# Fitting a helical minibinder to a response regulator

A binding site that mixes greasy and charged groups poses a double problem. A partner has to cover the nonpolar surface closely, yet leave every polar group with either water or a suitable counterpart. The site here is such a patch, made of helix and loop, on a response regulator from Rhodocyclales. The partner is a 67-residue minibinder. Every structure and binding outcome described here is computed rather than measured.

Target sequence: MPSPATILLVDDSRASRMLCASVMRSQRPDLNLLEAGNGEAALEILSTARPDLAVLDMNMPGISGLELAEKIRVSHPDITLALLTANVQEAIQRRAAGLGVRFFRKPIGEAVISDILQLLD

Starting binder: MPAKFSLEEQKEIAEYILRQAKEFARQHGVTDIDELYNKFSGLLAAISDKKLLRAFKKSLREFLESQ

Predicted starting complex, target first:
Amino acid sequence: MPSPATILLVDDSRASRMLCASVMRSQRPDLNLLEAGNGEAALEILSTARPDLAVLDMNMPGISGLELAEKIRVSHPDITLALLTANVQEAIQRRAAGLGVRFFRKPIGEAVISDILQLLD
Amino acid sequence: MPAKFSLEEQKEIAEYILRQAKEFARQHGVTDIDELYNKFSGLLAAISDKKLLRAFKKSLREFLESQ
């Protein structure tokens, strides 16, 4: 029996994390979810845990989701990364692609979450 | 969705959804409240309190009228 997949969810909004977690668990009830409210907290979690997927919100105080992705790619190059953003600028998409980061557009909902979770397959 | 949210959690969620809908409307030039409701309907399912839904709709309508 395979181990449940572990997802790190990084977003400064508690409401956003509650919604994401609720939809994720409705689609895959056996997920192990780790949560961080900012980039520093995310990196601290990554010092002791290795999720299969990290889902990063683009807009956060401190370091952005893209900046966090850059740091994670250096320290943990094999973690799958998904970036959520409301703002679809070509330059941001190119940077995400150059880091091997999959880009997903807000608002979150069942379809977007399904696409993100398929990265575990 | 099987998750139940407390009224306080629903208030936090409603405020979050309102900010996202306003940002979406600004970014895409949306003026139709029904288009926004349709776009965010999956998230709005998390809110069961009818007074809160009415306040959400009123706030969103006022925002669209101010554009």

At the outset, the binder's first helix lies along the target's Ser13 to Leu19. Binder Glu9 and Glu12 form salt bridges with target Arg14, while Phe5, Ile13 and Tyr16 cover target Met18, Leu19 and their neighbors. From the second helix, Lys39 and Phe40 meet target Pro107, and Leu43 meets target Leu19 and Ile108.

All edits are to the binder. Each mutant is made from the best design so far and compared with it.

## 1. Position 27

Glutamine 27 to leucine is predicted to strengthen binding. In the first helix, Gln27 only grazes target Ala86 and Asn87, whereas leucine rests against Asn87. A nonpolar side chain probably settles here more readily because it gives up no hydrogen bonds to water. This mutant becomes the best design so far.

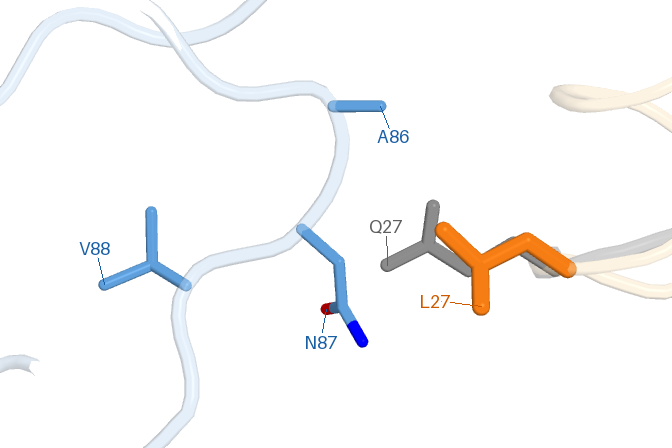
Glutamine 27 to leucine beside target Ala86, Asn87 and Val88, with the old side chain gray, the new one orange and target residues blue. Only one of the repeated predictions is pictured each time, with dashes for its possible hydrogen bonds; a bond that most other predictions lack is treated as absent in the text.

## 2. Position 45

Alanine 45 to arginine leaves computed binding about level. Ala45, in the second helix, has no lasting contact, while arginine reaches target Glu110 to form a salt bridge. Binder Glu12 also settles against target Arg14. An exposed ion pair may barely repay the cost of displacing water and ordering a long side chain. The edit is not kept.

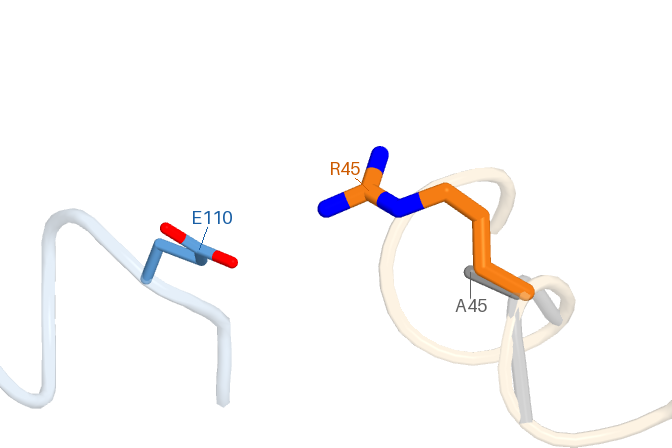
Alanine 45 to arginine, with target Glu110.

## 3. Positions 5, 12 and 16

With phenylalanine 5 to tyrosine, glutamate 12 to leucine and tyrosine 16 to methionine, computed binding goes down. Tyr5 adds a hydrogen bond to the backbone of target Ser22. However, Leu12 replaces the salt bridge to target Arg14 with packing, and Met16 loses target Ser13 and the hydrogen bond to Ser16.

The binder shifts, gaining contacts through Ile17 and Gln20 but losing Glu9's salt bridge and the hold of Lys39 and Phe40 on target Pro107. No single edit can be blamed, and all are dropped.

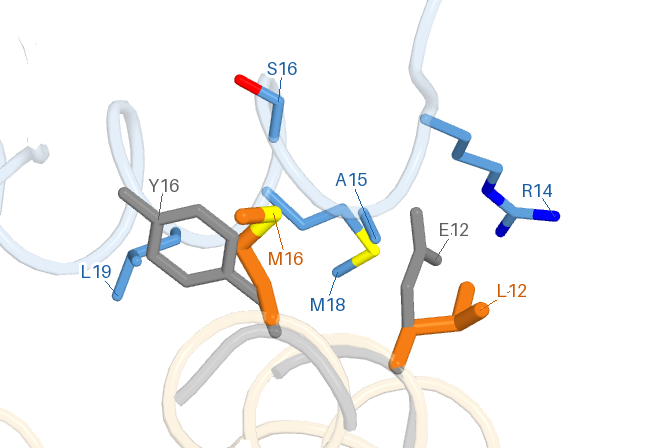
Tyrosine 16 to methionine and glutamate 12 to leucine, with the old binder overlaid on the new pose near target Arg14, Ala15, Ser16, Met18 and Leu19.

## 4. Position 39

Lysine 39 to glycine is predicted to be very damaging. Lysine lies against target Pro107, which glycine cannot reach, and binder Leu43 also loses target Leu19. The loss probably reflects both the missing side chain and glycine's tendency to loosen a helix. Lys39 stays.

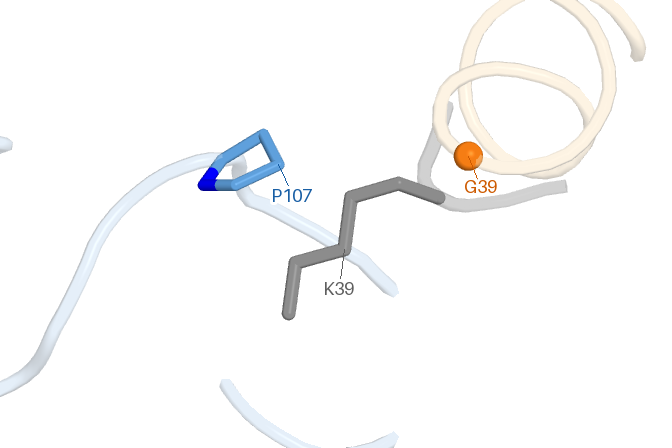
Lysine 39 to glycine, with target Pro107.

## 5. Position 17

Computed binding falls sharply with isoleucine 17 to methionine. Both side chains merely brush target Leu19 from the first helix, so the contacts do not explain the drop. Ile17 is retained.

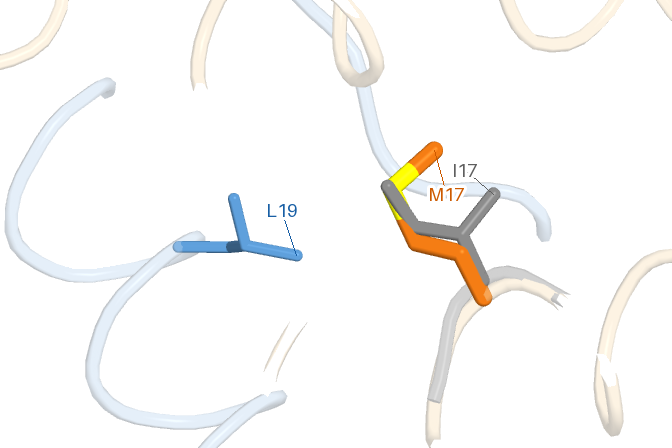
Isoleucine 17 to methionine, with target Leu19.

## 6. Positions 9, 20 and 43

Together, glutamate 9 to aspartate, glutamine 20 to leucine and leucine 43 to glycine are predicted to weaken binding greatly. Asp9 preserves the salt bridge to target Arg14 and the contact with Met18. Leu20 loses a faint touch on target Lys106, and Gly43 scarcely reaches target Leu19 and Ile108. The gap left at position 43 is a plausible cause, though it is not tested alone. The mutant is discarded.

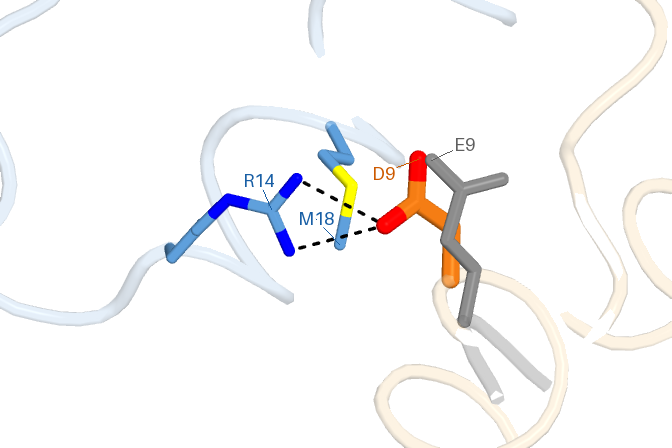
Glutamate 9 to aspartate, with target Arg14 and Met18.

## 7. Position 16

Tyrosine 16 to glutamate is predicted to be harmful. Tyrosine spans target Ser13, Ala15, Ser16 and Leu19, with a hydrogen bond to Ser16. Glutamate bonds to Ser13 instead and no longer covers Leu19. Binder Glu9 loses its salt bridge, although Leu27 gains target Ala86. A carboxylate seems a poor substitute for a broad ring on this partly nonpolar surface, and Tyr16 remains.

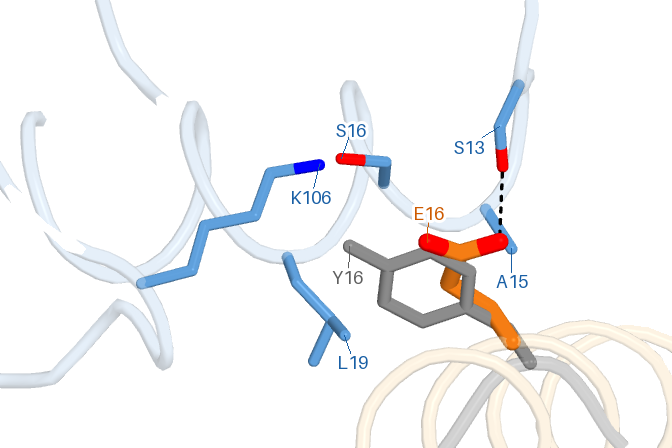
Tyrosine 16 to glutamate, with target Ser13, Ala15, Ser16, Leu19 and Lys106.

## 8. Position 12

Glutamate 12 to arginine sends computed binding far down. The complex no longer has a reliable predicted arrangement, so new contacts cannot be read. Glu12 pairs with target Arg14, and reversing its charge presumably turns attraction into repulsion. The edit is rejected.

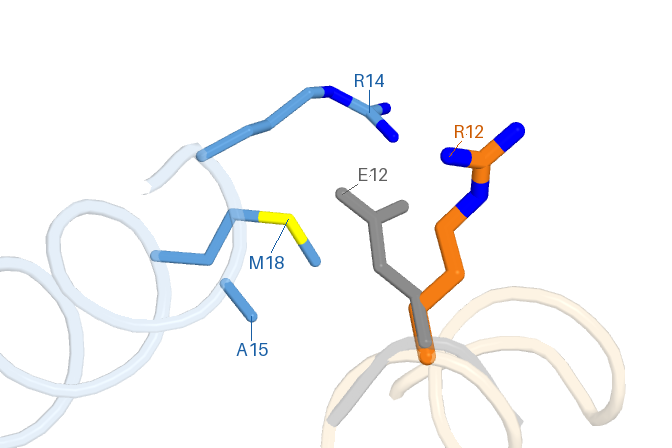
Glutamate 12 to arginine, with target Arg14, Ala15 and Met18.

## 9. Position 9

Glutamate 9 to methionine is predicted to weaken binding. Methionine still lies against target Met18 but cannot form the salt bridge to Arg14. Binder Leu27 picks up target Ala86, without making good the loss. Charge therefore appears to matter at position 9 beyond simple packing, and Glu9 stays.

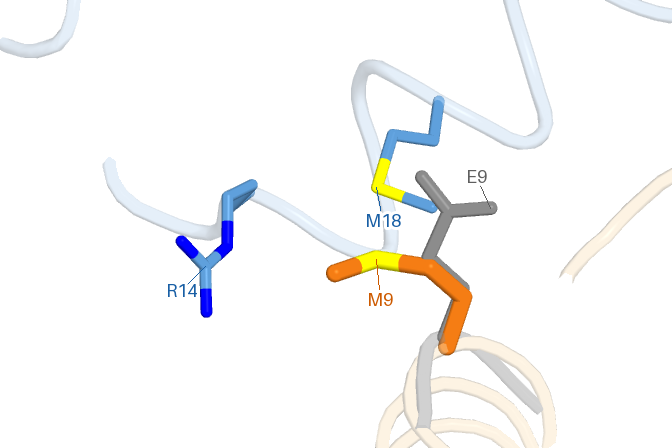
Glutamate 9 to methionine, with target Arg14 and Met18.

## 10. Position 17

Isoleucine 17 to leucine is predicted to be tolerated, with no clear gain. Leucine makes fuller contact with target Leu19, but binder Leu43 loses its contact with that same residue. The two changes may simply cancel. The best design so far is unchanged.

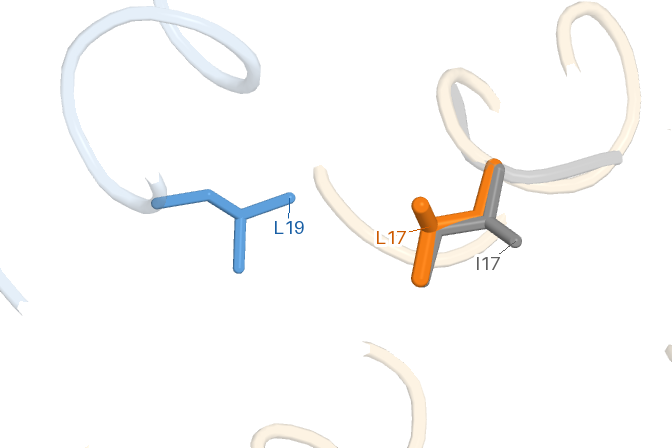
Isoleucine 17 to leucine, with target Leu19.

## 11. Positions 4, 9 and 27

The combination of lysine 4 to asparagine, glutamate 9 to arginine and leucine 27 to isoleucine is predicted to be highly damaging. Loop position 4 stays clear of the target, and Ile27 contacts target Ala86 as well as Asn87. Arg9 keeps target Met18 but puts a positive charge beside Arg14. Repulsion is the likeliest explanation, although the other edits may contribute. None is kept.

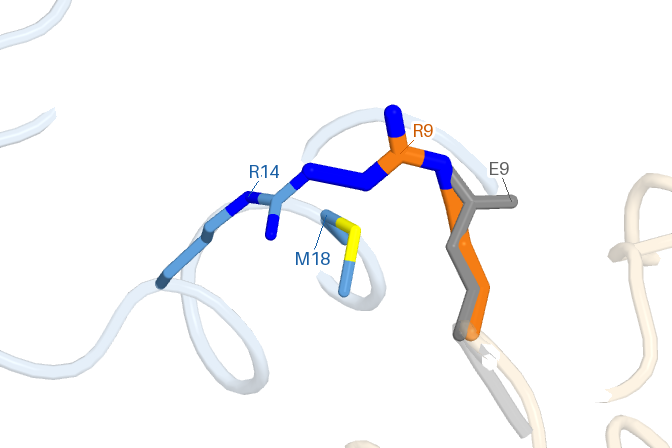
Glutamate 9 to arginine, with target Arg14 and Met18.

## 12. Positions 5, 9 and 43

When phenylalanine 5 to lysine, glutamate 9 to threonine and leucine 43 to tyrosine are combined, computed binding drops steeply. No dependable placement of the binder emerges. The edits remove a ring from target Met18 and an acid from Arg14, and they add bulk where leucine meets target Leu19 and Ile108. Their effects cannot be separated, and the mutant is set aside.

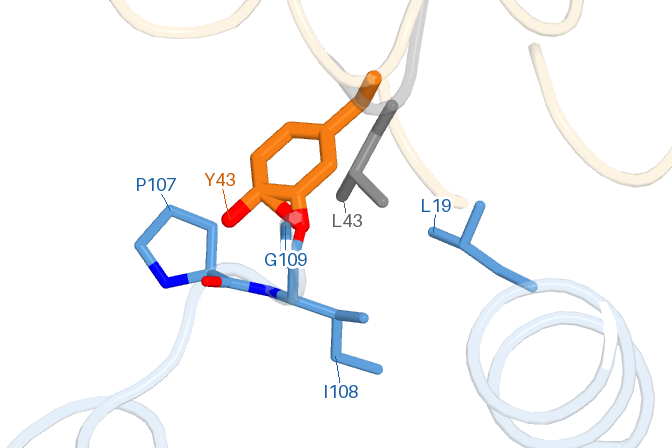
Leucine 43 to tyrosine, with target Leu19, Pro107, Ile108 and Gly109.

## 13. Position 40

For phenylalanine 40 to tryptophan, computed binding goes down. Either ring lies against target Pro107, so the contacts offer no clear reason. The larger indole may fit less comfortably in this part of the second helix. Phe40 is retained.

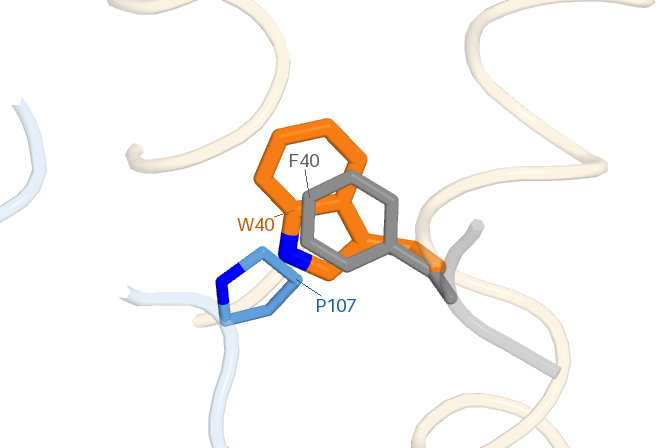
Phenylalanine 40 to tryptophan, with target Pro107.

## 14. Position 42

Glycine 42 to threonine is predicted to be advantageous. Gly42 makes no persistent contact from the second helix, whereas threonine rests on target Gly109. A glycine on the target leaves room for a close approach, and threonine probably fills that space. Replacing the binder's glycine may also steady the helix. This mutant is now the best design so far.

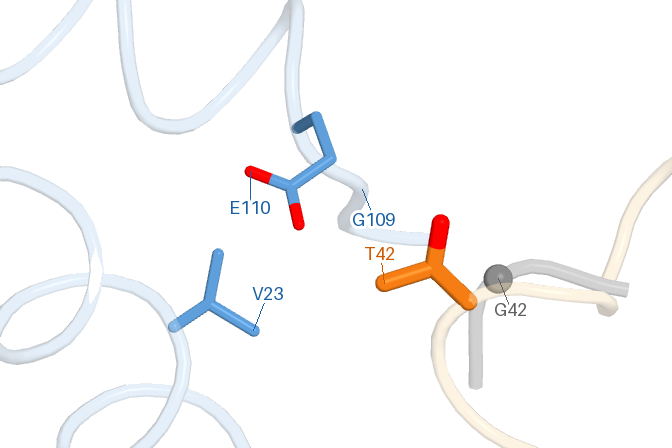
Glycine 42 to threonine, with target Val23, Gly109 and Glu110.

## 15. Positions 24, 43 and 45

Computed binding goes up with phenylalanine 24 to tryptophan, leucine 43 to glutamine and alanine 45 to arginine. Trp24, in the first helix, keeps phenylalanine's contact with target Pro107 using a larger ring. Gln43 still meets target Leu19 and trades packing against Ile108 for a hydrogen bond to its backbone. Arg45 pairs with target Glu110.

Elsewhere, binder Glu12 gains target Met18, while Tyr16 loses target Ser13 and its hydrogen bond to Ser16. An amide plausibly suits a spot where loop backbone borders nonpolar surface, but the gain belongs to the set. All three edits enter the best design so far.

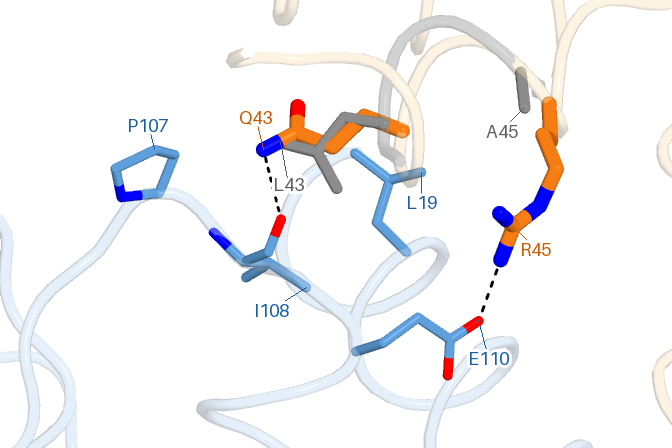
Leucine 43 to glutamine and alanine 45 to arginine, with target Leu19, Pro107, Ile108 and Glu110.

## 16. Position 45

Arginine 45 to histidine is predicted to be harmless, though no improvement. The salt bridge to target Glu110 disappears, and binder Tyr16 regains its hydrogen bond to target Ser16. As in mutant 2, the ion pair seems to matter little, which suggests that the previous gain owes more to Trp24, Gln43 or both. Arg45 stays.

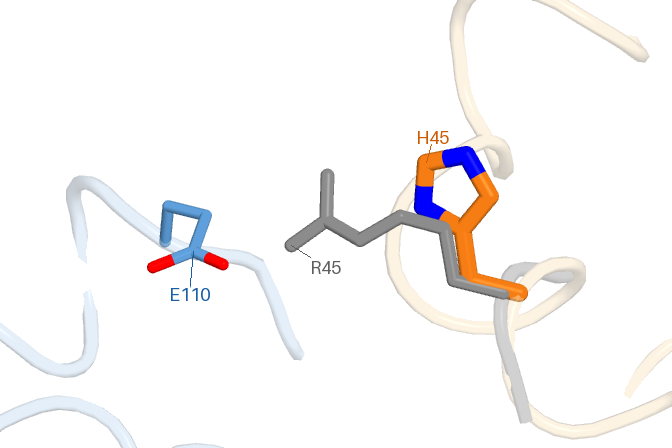
Arginine 45 to histidine, with target Glu110.

## 17. Positions 1, 16 and 39

Methionine 1 to isoleucine, tyrosine 16 to glutamine and lysine 39 to glutamate are jointly predicted to be very harmful. The terminal residue only exchanges glancing contacts, and Glu39 still touches target Pro107. Gln16 hydrogen-bonds to target Ser16 but leaves Leu19.

Binder Ala3 and Trp24 gain contacts, while Glu12 loses target Met18 and Thr42 loses a contact with target Glu110. Losing the ring is a likely factor, but the charge reversal at position 39 could also matter. The mutant is dropped.

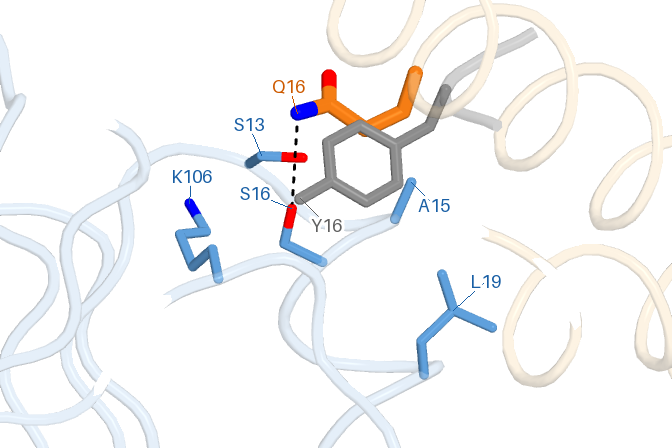
Tyrosine 16 to glutamine, with target Ser13, Ala15, Ser16, Leu19 and Lys106.

## 18. Position 2

Proline 2 to histidine makes little difference to computed binding. Proline skims target Ser22, and histidine skims Ser22 and Ser26. This terminal loop position probably engages too loosely for the swap to count. Pro2 remains.

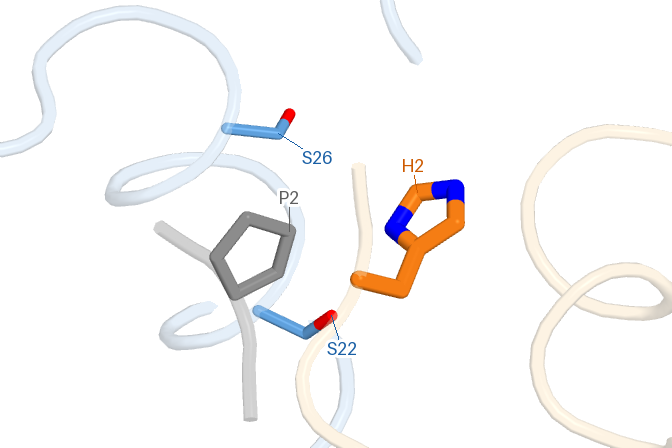
Proline 2 to histidine, with target Ser22 and Ser26.

## 19. Position 16

Tyrosine 16 to isoleucine is predicted to weaken binding severely. Tyrosine covers target Ala15, Ser16 and Leu19, but isoleucine only grazes Ser13, Ala15 and Ser16. Binder Glu12 loses target Met18, although Ala3 gains a backbone hydrogen bond to target Ser22. Nonpolar character alone seems insufficient here, without the ring's reach and flat shape. The edit is not kept.

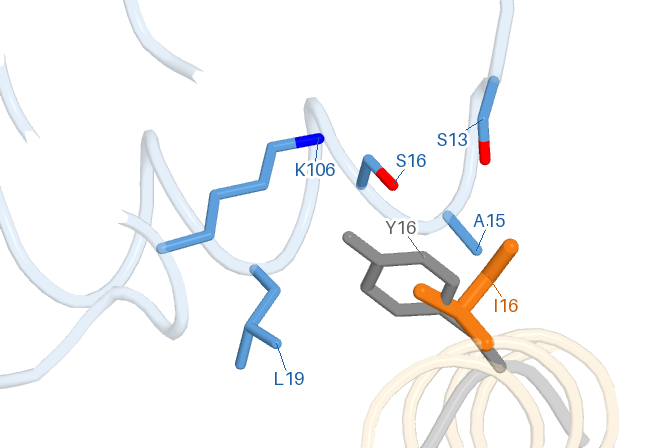
Tyrosine 16 to isoleucine, with target Ser13, Ala15, Ser16, Leu19 and Lys106.

## What the target wants from a binder

The best design overall is mutant 15, which carries Trp24, Leu27, Thr42, Gln43 and Arg45. Its modelled interface is confident, and it is predicted to bind far better than the starting design.

Final binder: MPAKFSLEEQKEIAEYILRQAKEWARLHGVTDIDELYNKFSTQLRAISDKKLLRAFKKSLREFLESQ

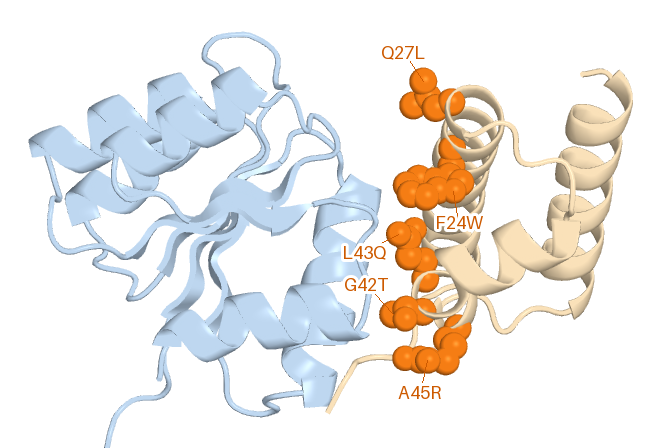
The final complex, with the target pale blue, the binder pale orange and side chains that differ from the start as orange spheres.

Along the target's helix, the predictions favor acidic side chains at binder positions 9 and 12, both facing Arg14. Binder Phe5 and Ile13 supply nonpolar cover over target Met18 and Leu19. Position 16 does best with tyrosine, whose ring spreads across target Ala15, Ser16 and Leu19.

At the target's loop, they favor surrounding Pro107 with binder Trp24, Phe40 and the long chain of Lys39, and placing a compact threonine at position 42 against target Gly109. Gln43 offers both packing and a backbone hydrogen bond, though it and Trp24 are supported only in combination. Leucine is preferred to glutamine at position 27, but it is not among the final design's firm contacts. The salt bridge from position 45 appears optional.

The predictions argue against positive charge facing target Arg14, loss of the ring at binder position 16, glycine at 39 or 42, methionine at 17 and tryptophan at 40. Above all, they favor keeping the paired acids and close packing intact, since a new contact elsewhere seldom makes up for disturbing them.